# Antibody Fv design against 7,8-dihydroneopterin aldolase

The target is 7,8-dihydroneopterin aldolase from Alteromonadaceae.

Target sequence: MDKIIIQGLEVKSLIGVYDWERKAKQALLIDIELNVDLSVAAKSDNVSDTIDYAALALAVEEIANNSEFQLLEALASHIIEHLLSYQGVENAKLAITKPNILPNAVAVTVELSRESN

Starting Fv, numbered sequentially along each chain: VH: EVQLVESGGGLVQPGGSLRLSCAASGLLGDFYIMRWVRQAPGKGLEWVSLINSFGQIKYADSVKGRFIISRHNSKNILYLQMNSLRAEDTAVYFCARRDYLTFEDVWGQGTAVTVSA VL: DIQLTQSPSFLSASVGDRVTITCRASQGIGRFLAWYQQKPGRAPKLLIYAASYLQSGVPSRFSGSGSGTVFTLTISSLQPEDFATYYCQQSEDTPWTFGQGTKLEIK

Nothing here is measured; every structure and outcome is a computed prediction.

## Heavy Phe54Ile + light Glu92Asp

Heavy Phe54 rests against target Ile63, Phe69 and His78, and the backbone of light Glu92 hydrogen-bonds to target Lys25 and Asn65. With these changes, the predicted verdict for binding is essentially no change, so the starting Fv remains the working design.

Ile54 keeps only Phe69, while Asp92 adds a salt bridge to target Lys12. The loss and gain may cancel.

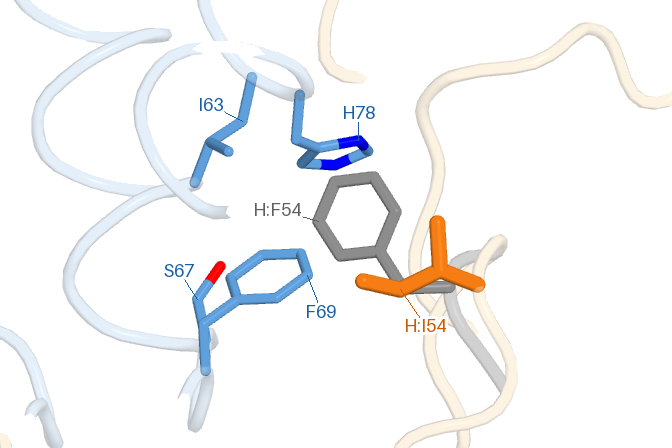
Heavy Phe54Ile, with the old side chain gray, the new one orange, and target Ile63, Ser67, Phe69 and His78 blue. Here and below, any dashes link polar atoms that lie close in one sampled model; the discussion ignores those that don't recur across predictions.

## Heavy Lys58Tyr + light Gly30Asp

Heavy Lys58 forms a salt bridge with target Glu68; light Gly30 makes no lasting contact. The thing to know about this pair is that it weakens the predicted interaction.

Tyr58 lies against Glu68 but cannot complement its charge, and Asp30 finds no partner. Making the binder more negative probably suits this acidic site poorly.

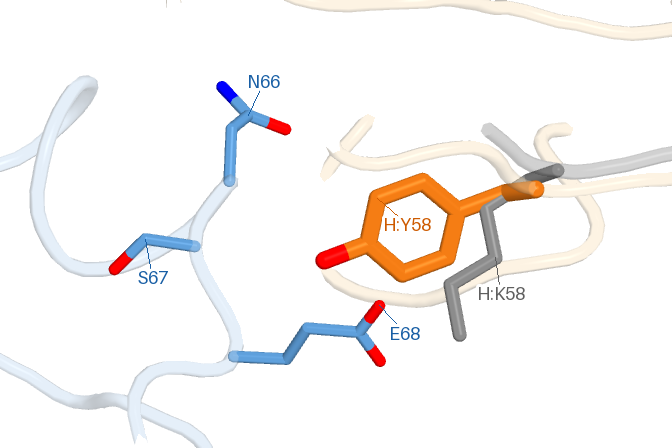
Heavy Lys58Tyr beside target Asn66, Ser67 and Glu68.

## Heavy Tyr100Phe + light Tyr53Arg

Heavy Tyr100 contacts target Glu62 and Ile63 and hydrogen-bonds to Asn66; light Tyr53 covers target Leu58. Of the working design and this variant, the better predicted binder is the variant, and both changes carry forward.

Phe100 retains only Glu62, and Arg53 just grazes target Ala54 and Leu58. These contacts do not explain the gain, though added positive charge may help.

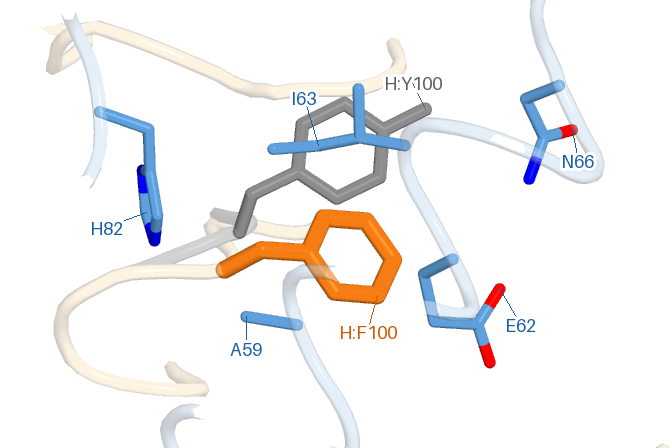
Heavy Tyr100Phe among target Glu62, Ile63 and Asn66.

## Heavy Asn52Gly + light Phe32His

Heavy Asn52 hydrogen-bonds to the backbone of target Asn66, and light Phe32 lies across target Glu61, Glu62 and Asn65. The variant's predicted engagement with the target fades.

Gly52 loses contact, while His32 hydrogen-bonds to Glu61 but leaves Glu62. Heavy Gln56 shifts its bond from the backbone of target Glu68 to that of Asn66, and light Glu92 pairs with target Lys12. These gains apparently fail to cover the losses.

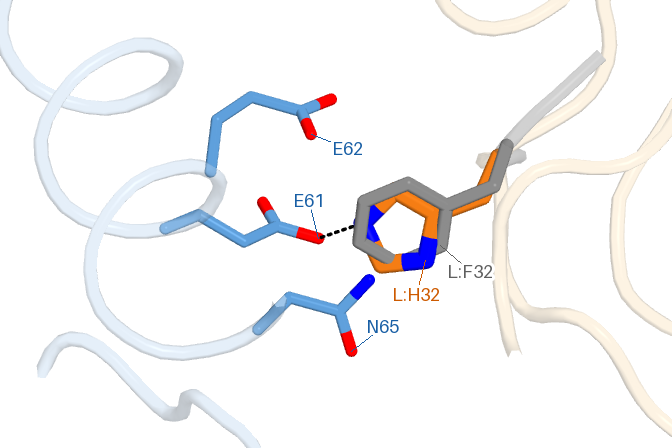
Light Phe32His beside target Glu61, Glu62 and Asn65.

## Heavy Phe100Trp

Heavy Phe100, in CDR-H3, touches only target Glu62. The binder with tryptophan here is expected to bind more avidly than the working design, and replaces it.

Trp100 contacts target Glu62, Ile63 and Asn66, hydrogen-bonds to Glu62, and bonds through its backbone to target His82. The larger indole probably fills the space along the helix while offering its NH to the carboxylate.

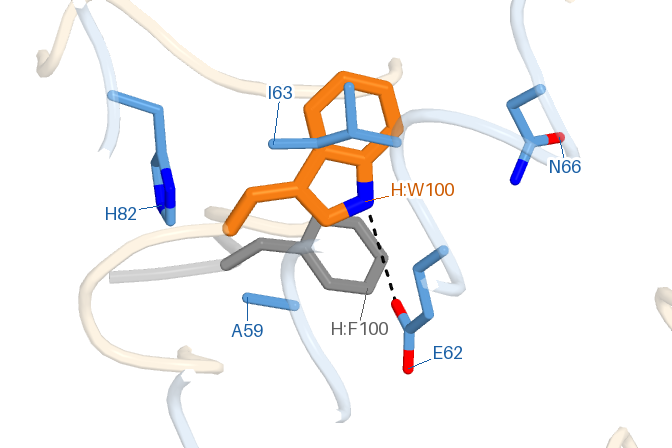
Heavy Phe100Trp among target Glu62, Ile63, Asn66 and His82.

## Heavy Leu101Arg + heavy Phe103Leu

Heavy Leu101 leans on target Tyr86, and heavy Phe103 on target Ala55, Leu58 and Ala59. What these changes produce is tighter predicted binding, and both join the working design.

Arg101 keeps Tyr86 and hydrogen-bonds to the backbone of target Ser85; Leu103 keeps the alanines. Light Phe32 loses target Glu62, and light Ala50 eases off Leu58. Arginine's reach and charge may outweigh the lost packing, but neither change is tested alone.

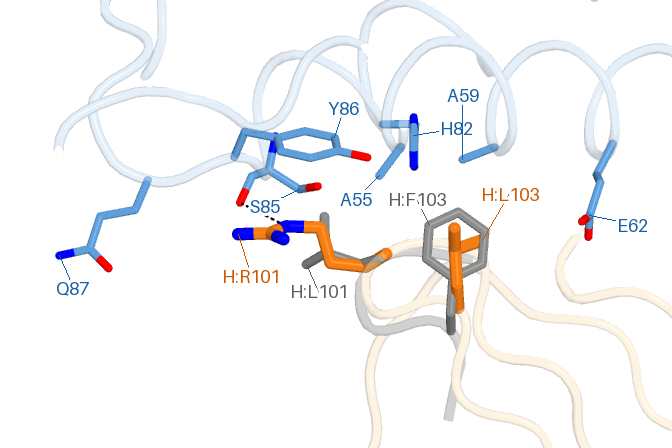
Heavy Leu101Arg + heavy Phe103Leu with target Ala55, Ala59, Ser85 and Tyr86.

## Heavy Trp100Tyr + light Phe32Tyr

Heavy Trp100 engages target Glu62, Ile63, Asn66 and His82, while light Phe32 touches target Asn65. If both become tyrosine, the predicted verdict is severe impairment.

The variant cannot be placed reliably on the target. Losing the indole plausibly hurts, but the starting Fv accommodates Tyr100, so the new hydroxyl at light 32 may also contribute.

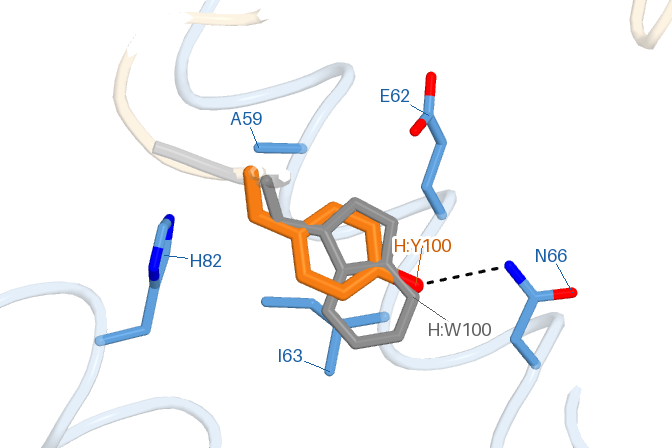
Heavy Trp100Tyr with target Glu62, Ile63, Asn66 and His82.

## Heavy Ile33Ser + light Ala50Trp

Heavy Ile33 sits against target Asn66, and light Ala50 only brushes target Leu58. This pair greatly weakens the modelled interaction.

Ser33 loses contact, while Trp50 spreads over target Leu58, Glu61 and Glu62. Heavy Asn52 and Trp100 lose their hydrogen bonds to the target, suggesting that added bulk, lost support or both displace the heavy loops.

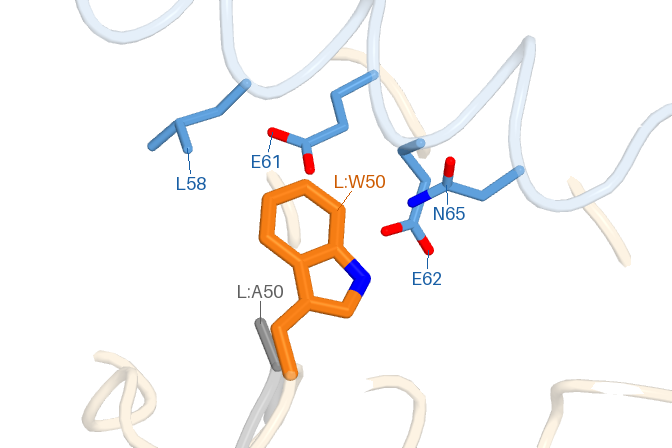
Light Ala50Trp near target Leu58, Glu61 and Glu62, with the old binder laid onto the new pose.

## Heavy Ile33Phe

Heavy Ile33, in CDR-H1, contacts target Asn66. Between the working design and this variant, neither is the clearly better predicted binder, so isoleucine stays.

Phe33 keeps that contact, and heavy Asn52 and Lys58 gain hydrogen bonds to Asn66. This may be offset by Lys58 losing its salt bridge to target Glu68 and light Glu92 its backbone bond to target Asn65.

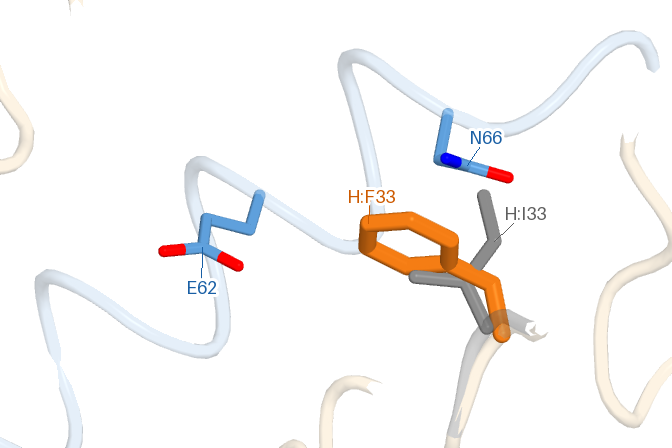
Heavy Ile33Phe beside target Glu62 and Asn66.

## Light Phe32Asp + light Tyr49Trp

Light Phe32 touches target Asn65, and light Tyr49, a framework residue, meets target Leu58. The variant's predicted engagement fades sharply.

No dependable binding arrangement emerges. Asp32 could be repelled by target Glu61 and Glu62, and Trp49 could crowd the helix.

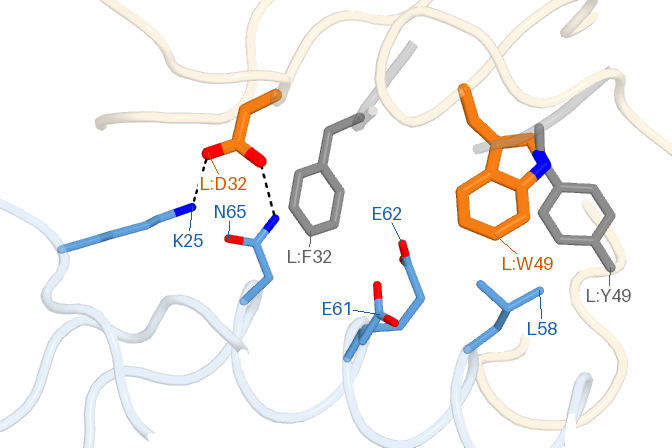
Light Phe32Asp + light Tyr49Trp with target Leu58, Glu61, Glu62 and Asn65.

## Heavy Trp100Ile + light Ser91Leu

Heavy Trp100 bridges the target helices bearing Glu62 and His82; the backbone of light Ser91 hydrogen-bonds to target Asn65. This variant is expected to bind far less avidly than the working design.

Its contacts are too uncertain to describe. Isoleucine lacks the indole's broad face and hydrogen-bond donor, and leucine may be too large for the serine's place.

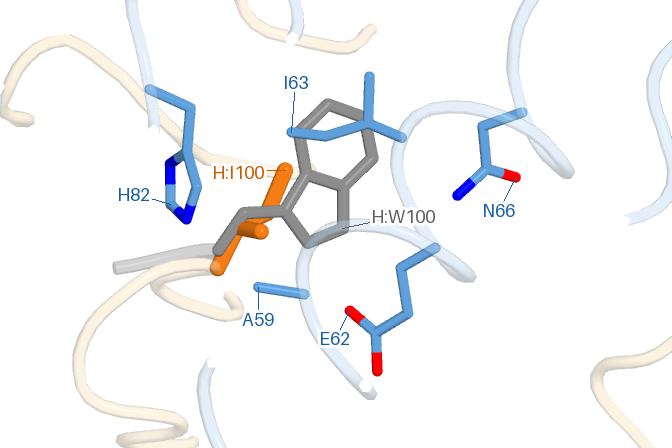
Heavy Trp100Ile with target Glu62, Ile63, Asn66 and His82.

## Heavy Ile33Lys + heavy Arg101Gln

Heavy Ile33 meets target Asn66, while heavy Arg101 engages target Tyr86 and the Ser85 backbone. What these changes produce is much weaker predicted binding.

The modelled placement is unreliable. Lys33 might bury an unpaired charge, and Gln101 gives up arginine's length and charge.

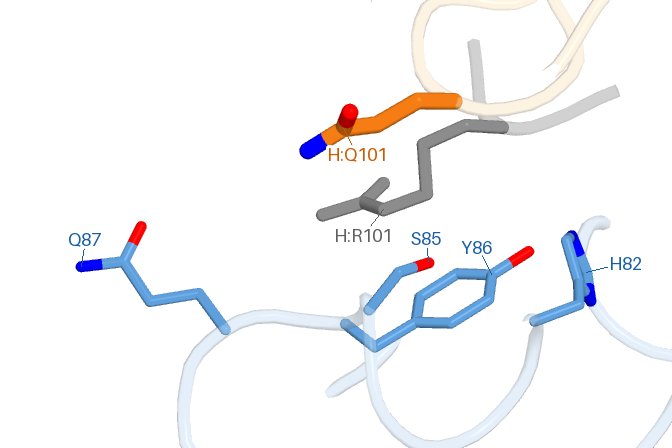
Heavy Arg101Gln near target Ser85 and Tyr86, with the variant laid onto the earlier design's pose.

## Heavy Ile33Leu + heavy Ile57Val

Heavy Ile33 rests on target Asn66, and heavy Ile57 skims target Glu68. If these changes are introduced, the predicted verdict is little difference, and the working design stands.

Both replacements preserve those contacts, and heavy Arg101 adds packing and a hydrogen bond with target Ser85. Similar aliphatic side chains seem interchangeable here.

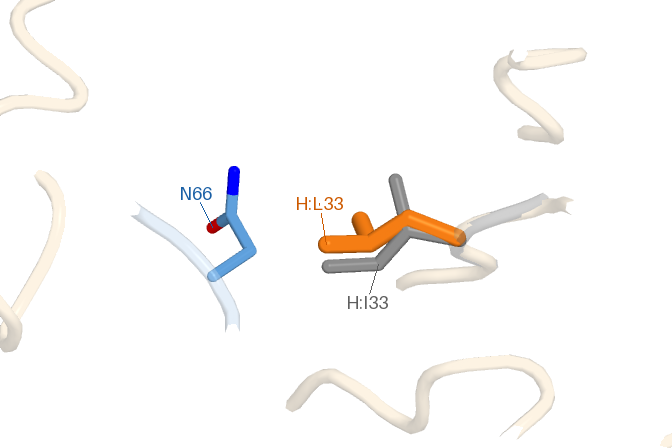
Heavy Ile33Leu beside target Asn66.

## Heavy Gln56Glu

Heavy Gln56, in CDR-H2, lies against target Glu68 and Phe69 and hydrogen-bonds to the Glu68 backbone. The thing to know about this change is that it weakens the computed interaction.

Glu56 retains the backbone bond and trades Phe69 for target Ser67, but brings a negative charge close to Glu68. As the shape hardly changes, repulsion is the likely cause.

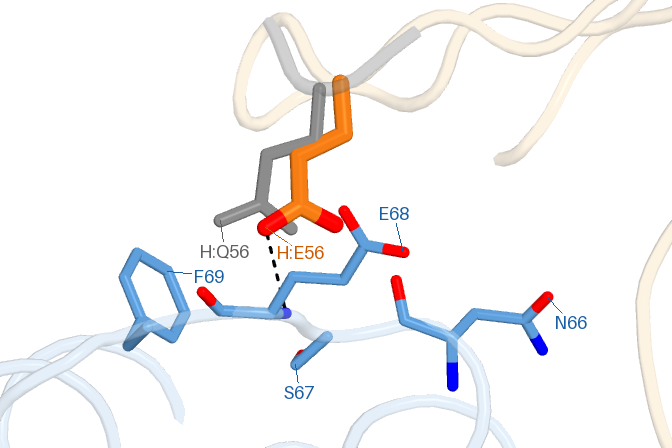
Heavy Gln56Glu beside target Ser67, Glu68 and Phe69.

## Heavy Phe31Leu + light Ser91Glu

Heavy Phe31 covers target Glu81, His82 and Ser85; light Ser91 bonds through its backbone to target Asn65. Of the two designs, the better predicted binder is by far the working design.

Leu31 keeps only His82, and Glu91 approaches the like-charged target Glu62. Despite some new contacts elsewhere, heavy Arg98 loses its salt bridge to Glu62, heavy Trp100 its bond to His82, and heavy Ile33 its hold on target Asn66. Repulsion and reduced packing may both matter.

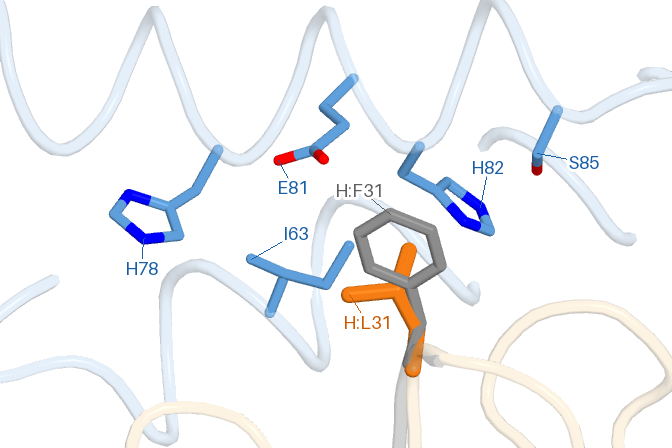
Heavy Phe31Leu beside target Glu81, His82 and Ser85.

## Heavy Phe31Ile + light Phe32Leu

Heavy Phe31 spans target Glu81, His82 and Ser85, and light Phe32 meets target Asn65. This variant's predicted engagement falls steeply.

Ile31 touches target Ile63 and His82, Leu32 keeps Asn65, and heavy Trp100 again loses its backbone bond to His82. That recurrence suggests the Phe31 ring helps seat the heavy loops, though no variant isolates it.

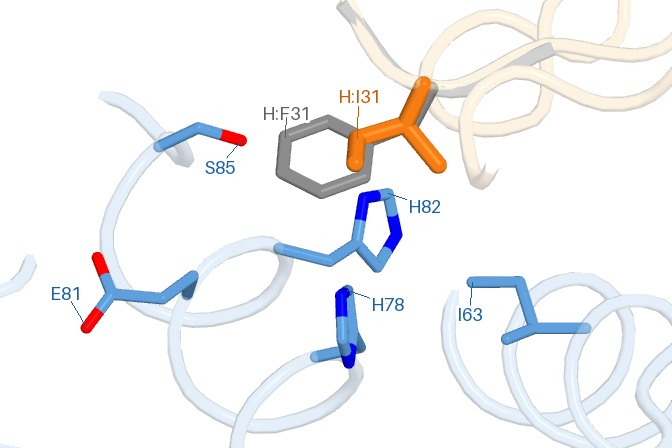
Heavy Phe31Ile with target Ile63, Glu81, His82 and Ser85.

## Heavy Asn52Ile

Heavy Asn52 hydrogen-bonds to the backbone of target Asn66. With isoleucine here, the binder is expected to bind less avidly than the working design.

Ile52 still touches Asn66, but its side chain cannot hydrogen-bond. That loss probably outweighs the added contact between heavy Arg101 and target Ser85.

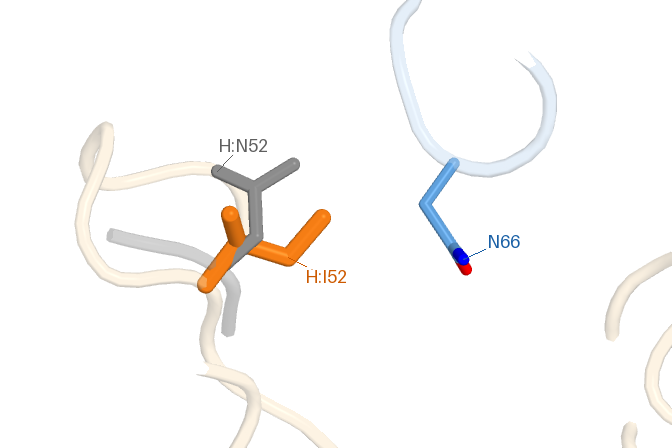
Heavy Asn52Ile beside target Asn66.

## Heavy Tyr100Trp + heavy Leu101Arg + heavy Phe103Leu + light Tyr53Arg

The best design overall carries these changes. It is predicted to bind far better than the starting Fv, with a confidently modelled interface.

Final sequence: VH: EVQLVESGGGLVQPGGSLRLSCAASGLLGDFYIMRWVRQAPGKGLEWVSLINSFGQIKYADSVKGRFIISRHNSKNILYLQMNSLRAEDTAVYFCARRDWRTLEDVWGQGTAVTVSA VL: DIQLTQSPSFLSASVGDRVTITCRASQGIGRFLAWYQQKPGRAPKLLIYAASRLQSGVPSRFSGSGSGTVFTLTISSLQPEDFATYYCQQSEDTPWTFGQGTKLEIK

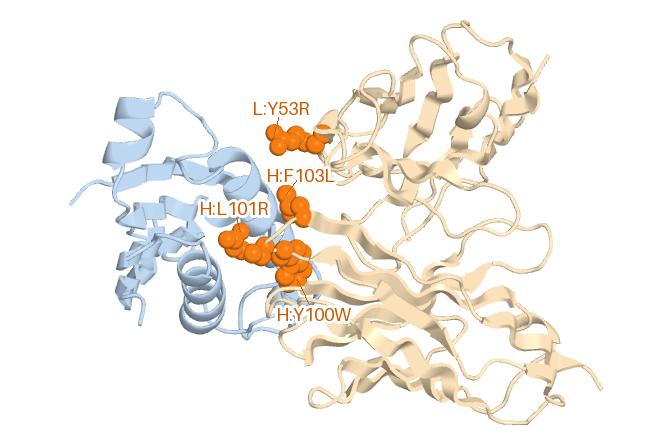
The whole final complex, with the target pale blue, the binder pale orange and side chains that differ from the start as orange spheres.

The predictions favor tryptophan at heavy 100, combining broad packing with a hydrogen bond to target Glu62. Around it they favor positive residues facing target glutamates: heavy Arg98 at Glu62, heavy Lys58 at Glu68 and light Arg31 at Glu61. Heavy Arg101, heavy Leu103 and light Arg53 are supported only as parts of paired changes.

Neutral amides at heavy 52 and 56 suit the target backbone at Asn66 and Glu68, while the backbone of light 91 and 92 holds target Asn65. Heavy 33 appears to need a hydrophobic side chain, whether isoleucine, leucine or phenylalanine. Paired changes also argue for keeping phenylalanine at heavy 31 and light 32.

The predictions disfavor new acidic residues near target Glu61, Glu62 or Glu68, a smaller side chain at heavy 100, and loss of hydrogen bonding at heavy 52. Less certainly, they also warn against extra bulk at light 49, 50 and 91.